Editing a nanobody against an XRE family regulator

The target is an XRE family transcriptional regulator from Hyphomicrobium sulfonivorans, possibly a single domain of it: MLSQIENGQSVPTILLLKRVADALDVQLSALIAPPEPRRTVVLTRKNATVLSSAGGSFTLRSLLPEHNVMSADIFEGSIAVDHAEVLPSRAEATAESVVIVRGRAELTVGDDSAPILLEEGDAAYVVETDSPRSLRNVFNGETHFYLVRARAANL

The starting nanobody, numbered sequentially along its chain, is: QVQLQESGGGLVQAGDSLRLSCAASGRISSDLLMGWFRQAPGKEREFVAASSRIEFYVDSVKGRFTISRNNAKNTVYLQMNSLKPEDTAVYYCVALDDWDFGSVLRPSSYDYWGQGTQVTVSS

Predicted complex (target, then binder):
């Protein structure tokens, strides 16, 4: 509702809050009530914010709304033919899952590890979150994947 | 403690180019993500582009905007080509120390914000 009502240092009187509610044509209870339960949110591709690499060879979009109760991130991603992308590490200890939805990819965890082949429908659960990870498309079209990352604060 | 100073905004016509600069000072780590958000009148702040070891763009500016970085000067640049009236906004330089893909898009994740520079694109 009115997100700029300051939570803080000068708590308004109930009368002041009533005047604010009247000016905004809302009930006073809306200004002081707990947040409403969330409804189903649909995230469409048409309205998605897509993160793209400079050449467009790697893309990610979030599959969660910005304000959500999950302590995780879920992305849909794509990798162009003959492209490999390094997935950035995070200082927080987290785990991630990579699921191949279409195509084929090689996952490398750490600099010296042999690649792990992931076929369509395969998933890799990675707990070495402080190691570099890369995903290389080895399909003769775009490889599509989901990336699920748990945030440390959600334990 | 990072301080960010933007420059390069202004008024241009559709189709023109502008280059924004943002200089960072203070404690600068080598893995600091630096980038840009913008806020059009009446709209929320939205991600534009960011640079660290890789560069990210919002889809609406891909191919028109290029982010680059001069690490010796701790400066990030946003080259804005083929400007459109819908690019009119205040552009904020931002920085984030400990980033991942989820944090790149969220304004609340960014520790450091510049004061903003106005870009106005007239038809």
């Amino acid at each position: 509702m009115l997100s700029q009502i300051e939570n803080g240092q000068s708590v308004p009187t109930i009368l002041l809050l009533k005047r604010v509610a009247d000016a905004l044509d809302v009930q006073l209870s809306a200004l002081i009530a707990p947040p409403e339960p969330r409804r189903t949110v649909v995230l469409t591709r048409k309205n998605a914010t897509v993160l793209s690499s400079a050449g467009g060879s790697f893309t990610l979009r979030s599959l969660l709304p910005e304000h959500n109760v999950m302590s995780a991130d879920i992305f849909e991603g794509s990798i162009a033919v003959d492209h490999a992308e390094v997935l950035p590490s995070r200082a927080e200890a987290t785990a991630e899952s990579v699921v191949i939805v279409r195509g084929r990819a090689e996952l490398t965890v750490g600099d010296d590890s042999a690649p792990i082949l992931l076929e369509e429908g395969d998933a890799a659960y990675v707990v070495e979150t402080d190691s570099p990870r890369s995903l290389r498309n080895v399909f003769n079209g775009e490889t599509h994947f989901y990336l699920v990352r748990a945030r440390a604060a959600n334990l | 403690q990072v301080q960010l100073q933007e420059s390069g905004g202004g008024l241009v016509q559709a189709g023109d180019s502008l280059r924004l600069s943002c200089a960072a000072s203070g404690r600068i780590s080598s893995d600091l993500l630096m980038g840009w958000f913008r806020q059009a009148p009446g709209k929320e702040r939205e991600f534009v582009a960011a640079s660290s070891r890789i560069e990210f763009y919002v889809d609406s500016v891909k191919g028109r905007f290029t982010i680059s970085r001069n690490n010796a000067k701790n400066t990030v640049y946003l080259q804005m080509n083929s400007l459109k009236p819908e690019d009119t906004a205040v552009y904020y330089c931002v920085a984030l120390d400990d980033w991942d893909f989820g944090s790149v898009l969220r304004p609340s994740s960014y520790d450091y914000w510049g004061q903003g520079t106005q870009v106005t694109v007239s038809s």

All structures and binding changes here are computed predictions, not observations.

Round 1 is Y57→F + F101→M, which sharply lowers predicted affinity relative to the starting design. Originally, Y57 in CDR2 pairs its backbone with target S52 and rests against A54, while F101 in CDR3 sits among target F58, L60, F75, L87 and P88. The edited binder cannot be placed reliably, so neither the missing hydroxyl nor the missing ring can be singled out. The starting design remains the current lead.

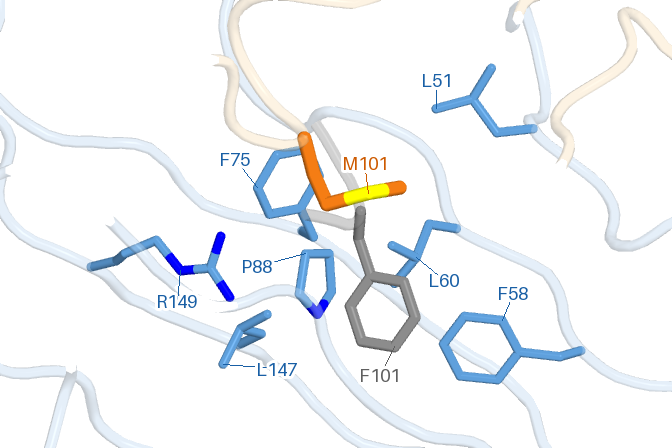
F101→M near target F58, L60 and F75, with the old side chain gray, the new one orange and target residues blue. These views use one predicted model apiece and draw its polar contacts as dashes; the text follows the consensus of the predictions, so the two can differ.

In round 2, the sequence containing F56→Y is predicted to bind more tightly. This CDR2 residue keeps its contact with target L51, now also meets S53, and hydrogen-bonds to E85. The added hydroxyl probably helps by finding a polar partner beside a hydrophobic contact. This becomes the current lead.

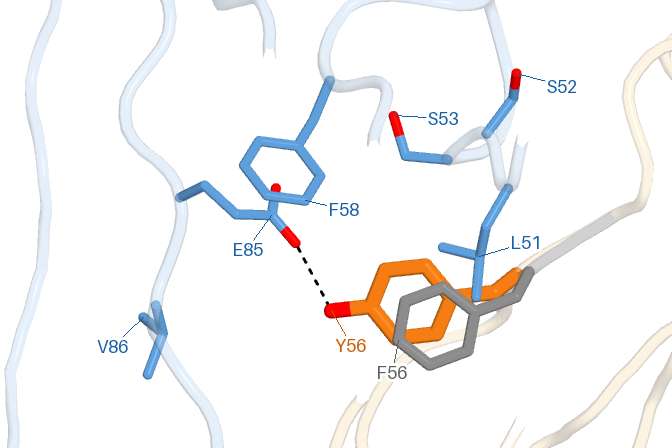
F56→Y with target L51, S53 and E85.

Round 3 tests Y57→H + D100→T, and predicted affinity is flagged as far down. In the current lead, Y57 lies along target S52 and A54, and D100 in CDR3 forms a salt bridge with target R90, which neutral threonine cannot do. No dependable complex emerges, leaving the cause unresolved. Both edits are dropped.

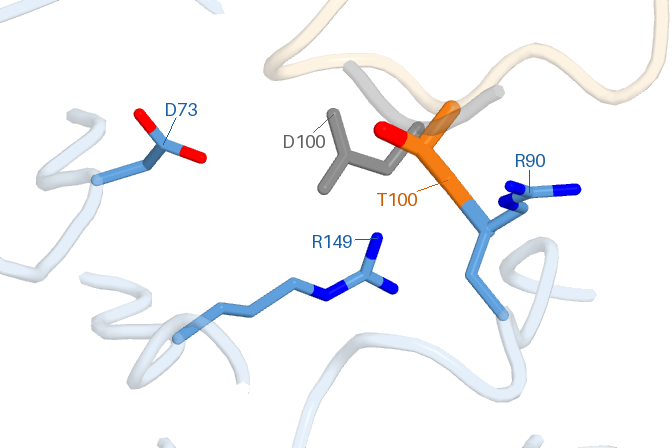
D100→T with target D73, R90 and R149.

As a result of F101→N in round 4, much predicted affinity is lost. Phenylalanine contacts target L51, F58, L60, F75 and P88, whereas asparagine reaches only L87 and P88. A small polar amide likely leaves this hydrophobic pocket underfilled. F101 stays.

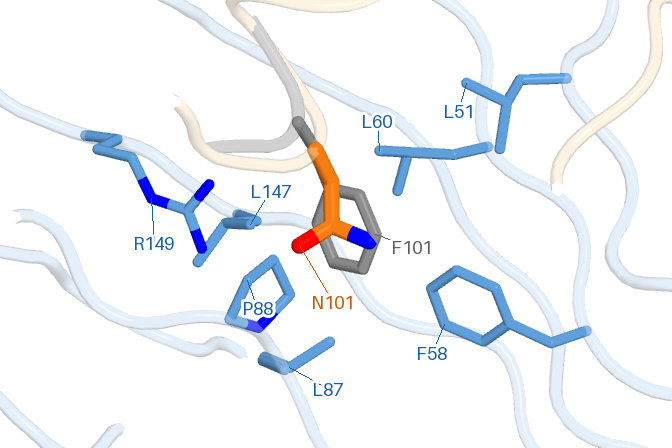
F101→N with target F58, L60, L87 and P88.

For round 5, Y56→L + D59→L, the predicted binding verdict is favorable. L56 gives up the contacts with target L51, S53 and E85 and only grazes S52. L59, also in CDR2, loses a hydrogen bond to target S52 but keeps the backbone pairing and contact with V50. Elsewhere, binder L105 gains target T49 and F75, while binder R106 moves near the like-charged target R90. Better hydrophobic packing may outweigh the lost hydrogen bonds, though this round cannot separate the edits. Both enter the current lead.

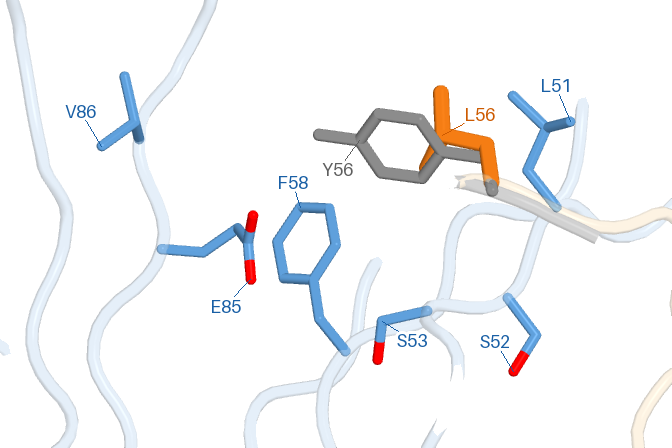
Y56→L with target L51, S52, S53 and E85.

Round 6, R53→T + D97→W, raises predicted affinity over the current lead. Neither position 53 in CDR2 nor position 97 in CDR3 makes lasting contact with the target, before or after. Binder R106 is no longer close to target R90, which may ease repulsion, but direct contacts do not explain the gain. Both edits are carried forward.

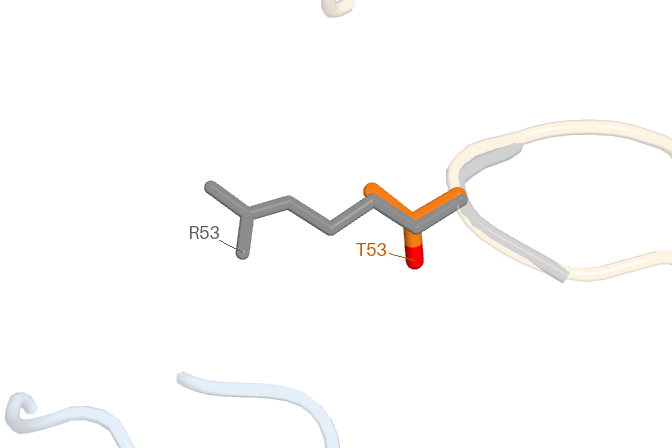
R53→T, with no target residue near enough to be drawn.

In round 7, the sequence containing F101→Y is expected to bind about as tightly as the current lead. Tyrosine retains target L51, F58, L60, F75 and P88 but loses L87. Binder D98 and D100 pick up contacts with target A91 and R149, respectively. The pocket appears to accept a hydroxyl on the six-membered ring without rewarding it, and F101 is kept.

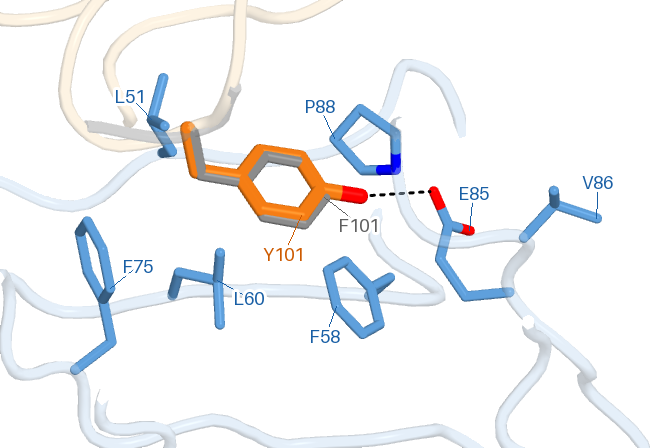
F101→Y with target L51, F58, L60, F75 and P88.

Round 8 combines L59→D + F101→Y, and the predicted affinity flag points down. Y101 again loses target L87. D59 keeps the backbone pairing with target V50 and restores the hydrogen bond to S52. Since Y101 alone is roughly neutral, the aspartate is the likely cost, suggesting that a nonpolar side chain beside V50 is worth more than that bond. The current lead is unchanged.

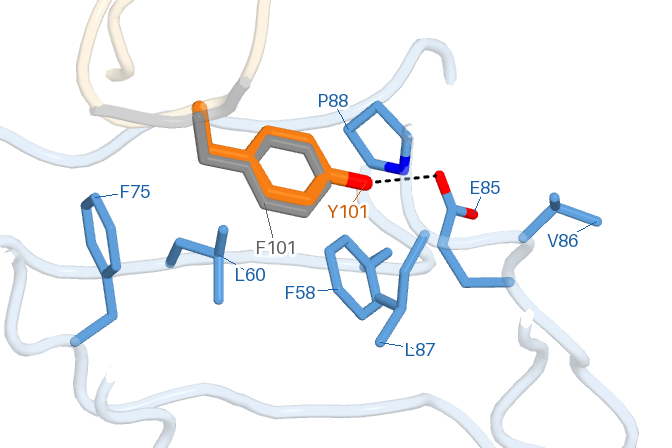
F101→Y with target F58, L60, F75, L87 and P88.

With V58→L + R106→K in round 9, predicted affinity is lost. Position 58 in CDR2 only brushes target T49 and V50 with either side chain. In CDR3, K106 preserves the salt bridge to target D73 and remains near the positive R151, but no longer lies against it. Arginine's flat guanidinium may make a contact that lysine cannot, although L58 could also contribute. Neither edit is kept.

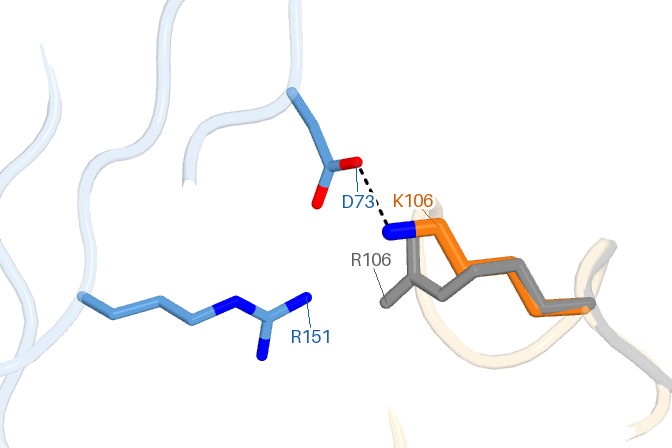
R106→K with target D73 and R151.

Round 10 tries R106→Y, and the modelled binding verdict is unfavorable. The salt bridge to target D73 and the contact with R151 disappear. Tyrosine instead hydrogen-bonds to target S62 and the L64 backbone and leans on E66, which also gains a hydrogen bond from binder S108. These new bonds apparently do not repay what arginine supplies, so R106 stays.

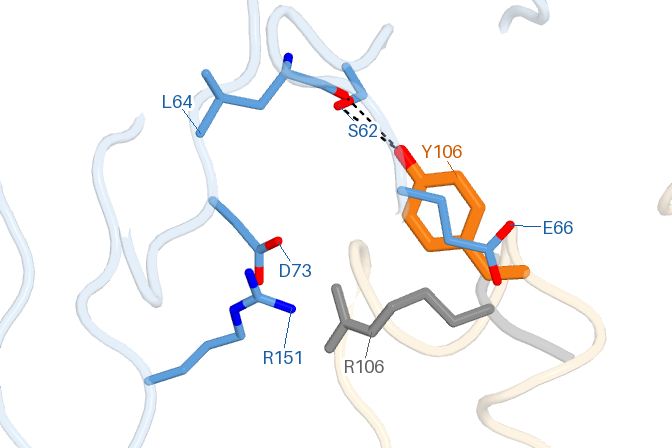
R106→Y with target S62, L64, E66, D73 and R151.

Round 11, I54→N + G102→M, greatly lowers predicted affinity. Position 54 in CDR2 loses a faint contact with target E85. In CDR3, G102 just skims target D73 and F75, whereas methionine presses against S62 and D73. The binder shifts, and its Y57 and L59 lose their backbone pairing with target S52 and V50. Bulk at 102 may be levering it away, but the effect of N54 is not separated. Both are discarded.

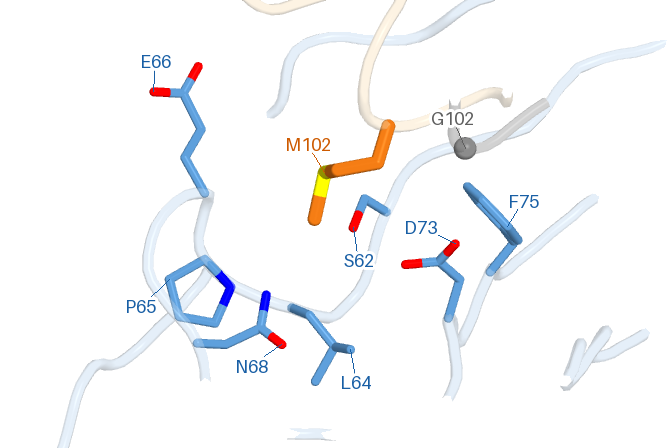
G102→M with target S62, D73 and F75.

In round 12, the sequence containing D98→K + R106→W is predicted to bind more loosely. D98 in CDR3 has a salt bridge and backbone hydrogen bond to target R90, plus a hydrogen bond to the A91 backbone. Lysine, sharing the charge of R90, holds none of these. W106 trades the bridge to target D73 for contact with S62 and E66. Either lost charge pair could account for the decline, and the current lead stands.

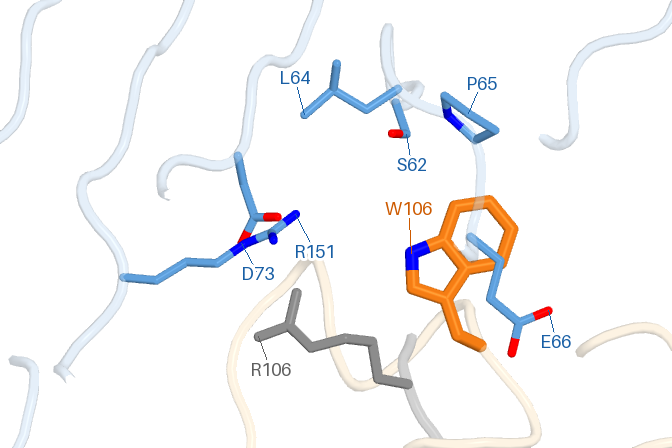
R106→W with target S62, E66, D73 and R151.

Round 13 is G102→L + R106→D, with predicted affinity flagged as steeply down. L102 makes fuller contact with target D73 and F75, putting a nonpolar group against a carboxylate. D106 loses the bridge to D73 and sits near the similarly negative target E66. Crowding and repulsion are both plausible, and neither edit is retained.

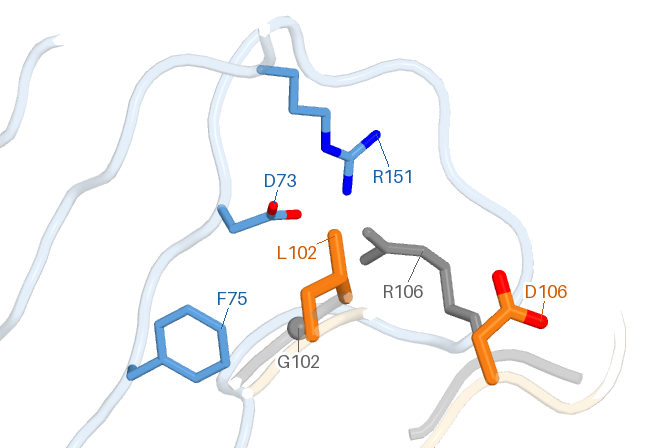
G102→L + R106→D with target D73, F75 and R151.

As a result of F101→W + R106→K in round 14, a large amount of predicted affinity is lost. Tryptophan touches the same target residues as phenylalanine, but this time K106 lacks the bridge to target D73 and rests against E66. Binder D98 also loses its bond to the target A91 backbone. The larger ring may disturb how CDR3 sits, though it is not tested alone. The current lead is kept.

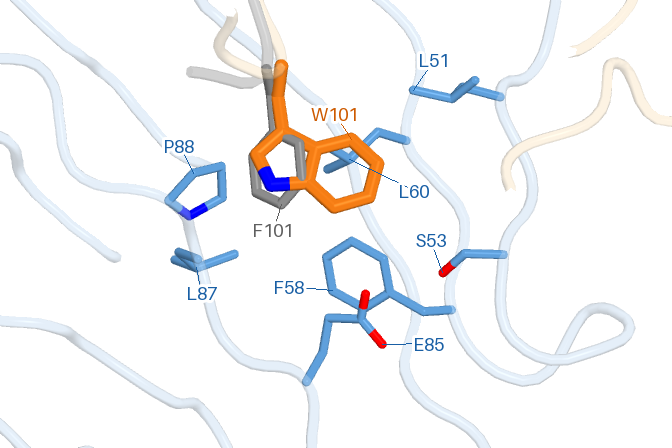
F101→W with target L51, F58, L60, L87 and P88.

For G102→R in round 15, the predicted binding verdict is strongly unfavorable. R102 forms a salt bridge with target D73 and lies against the like-charged R151. Meanwhile, binder R106 loses its own bridge to D73, binder D100 its bridge to target R149, and binder D98 its bond to target A91. The new side chain seems to disrupt an existing network. Together with the methionine and leucine variants, this suggests little room at 102, and glycine stays.

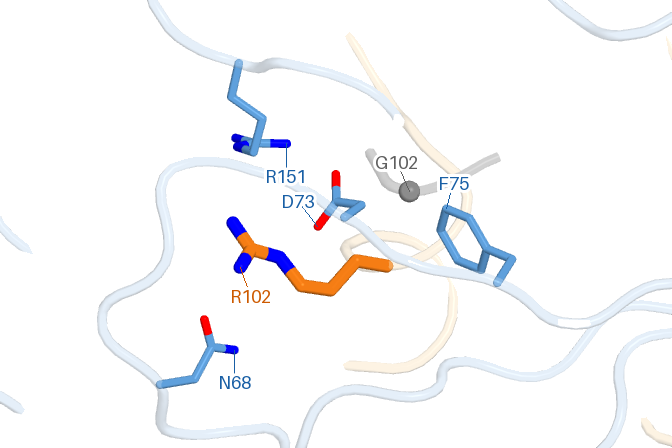
G102→R with target D73, F75 and R151.

Round 16, W99→Y + D100→Y, lowers predicted affinity by a wide margin. Y99 in CDR3 keeps the contact with target P88. Y100 lies against target R90 and R149 but cannot form the salt bridges that aspartate makes with them, and binder F101 loses target L51. The missing charge is a likely cause, though the edits are not separated. Both are dropped.

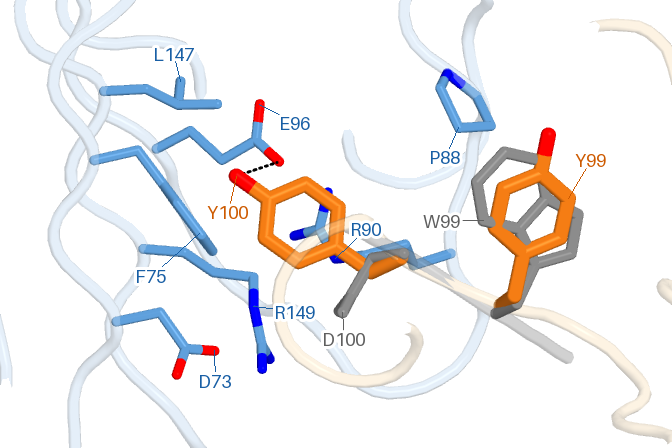
W99→Y + D100→Y with target P88, R90 and R149.

The best design overall comes from round 6 and carries R53→T + F56→L + D59→L + D97→W. It is predicted to bind far better than the start, with a confidently modelled interface. Its sequence is: QVQLQESGGGLVQAGDSLRLSCAASGRISSDLLMGWFRQAPGKEREFVAASSTIELYVLSVKGRFTISRNNAKNTVYLQMNSLKPEDTAVYYCVALWDWDFGSVLRPSSYDYWGQGTQVTVSS

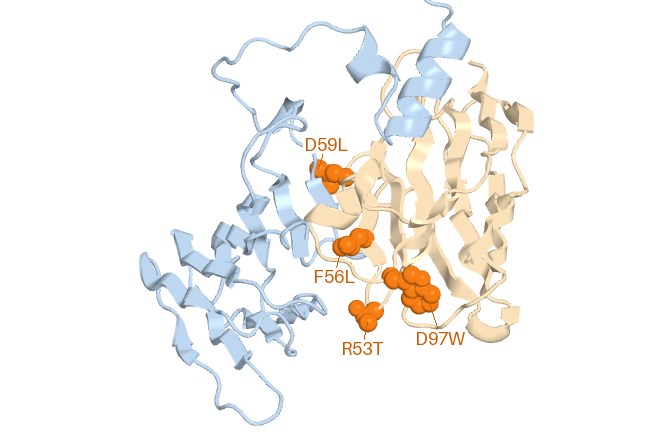
The final complex, with the target pale blue, the binder pale orange and side chains that differ from the start as orange spheres.

Against this target, the predictions favor a hydrophobic center with matched charges around it. Binder position 101 suits phenylalanine, or about equally tyrosine, in the pocket lined by target L51, F58, L60, F75 and P88. Binder F47 and L105 add nonpolar contact with target L51, and W99 covers target P88. In CDR2, Y57 and L59 pair through their backbones with target S52 and V50, and leucine appears preferable to aspartate at 59. Tyrosine beats phenylalanine at 56, but its hydrogen bond is dispensable when L56 and L59 come together. T53 and W97 help as a pair, for reasons the contacts leave open.

The favored charges are aspartates at binder 98 and 100, facing target R90 and, for D100, R149, along with arginine at 106 facing target D73. The predictions argue against a small polar residue at 101, bulk in place of G102, and replacing those charged residues, although the changes at 98 and 100 are only seen alongside other edits. A new hydrogen bond or salt bridge is no assurance of tighter predicted binding when it displaces contacts already in place.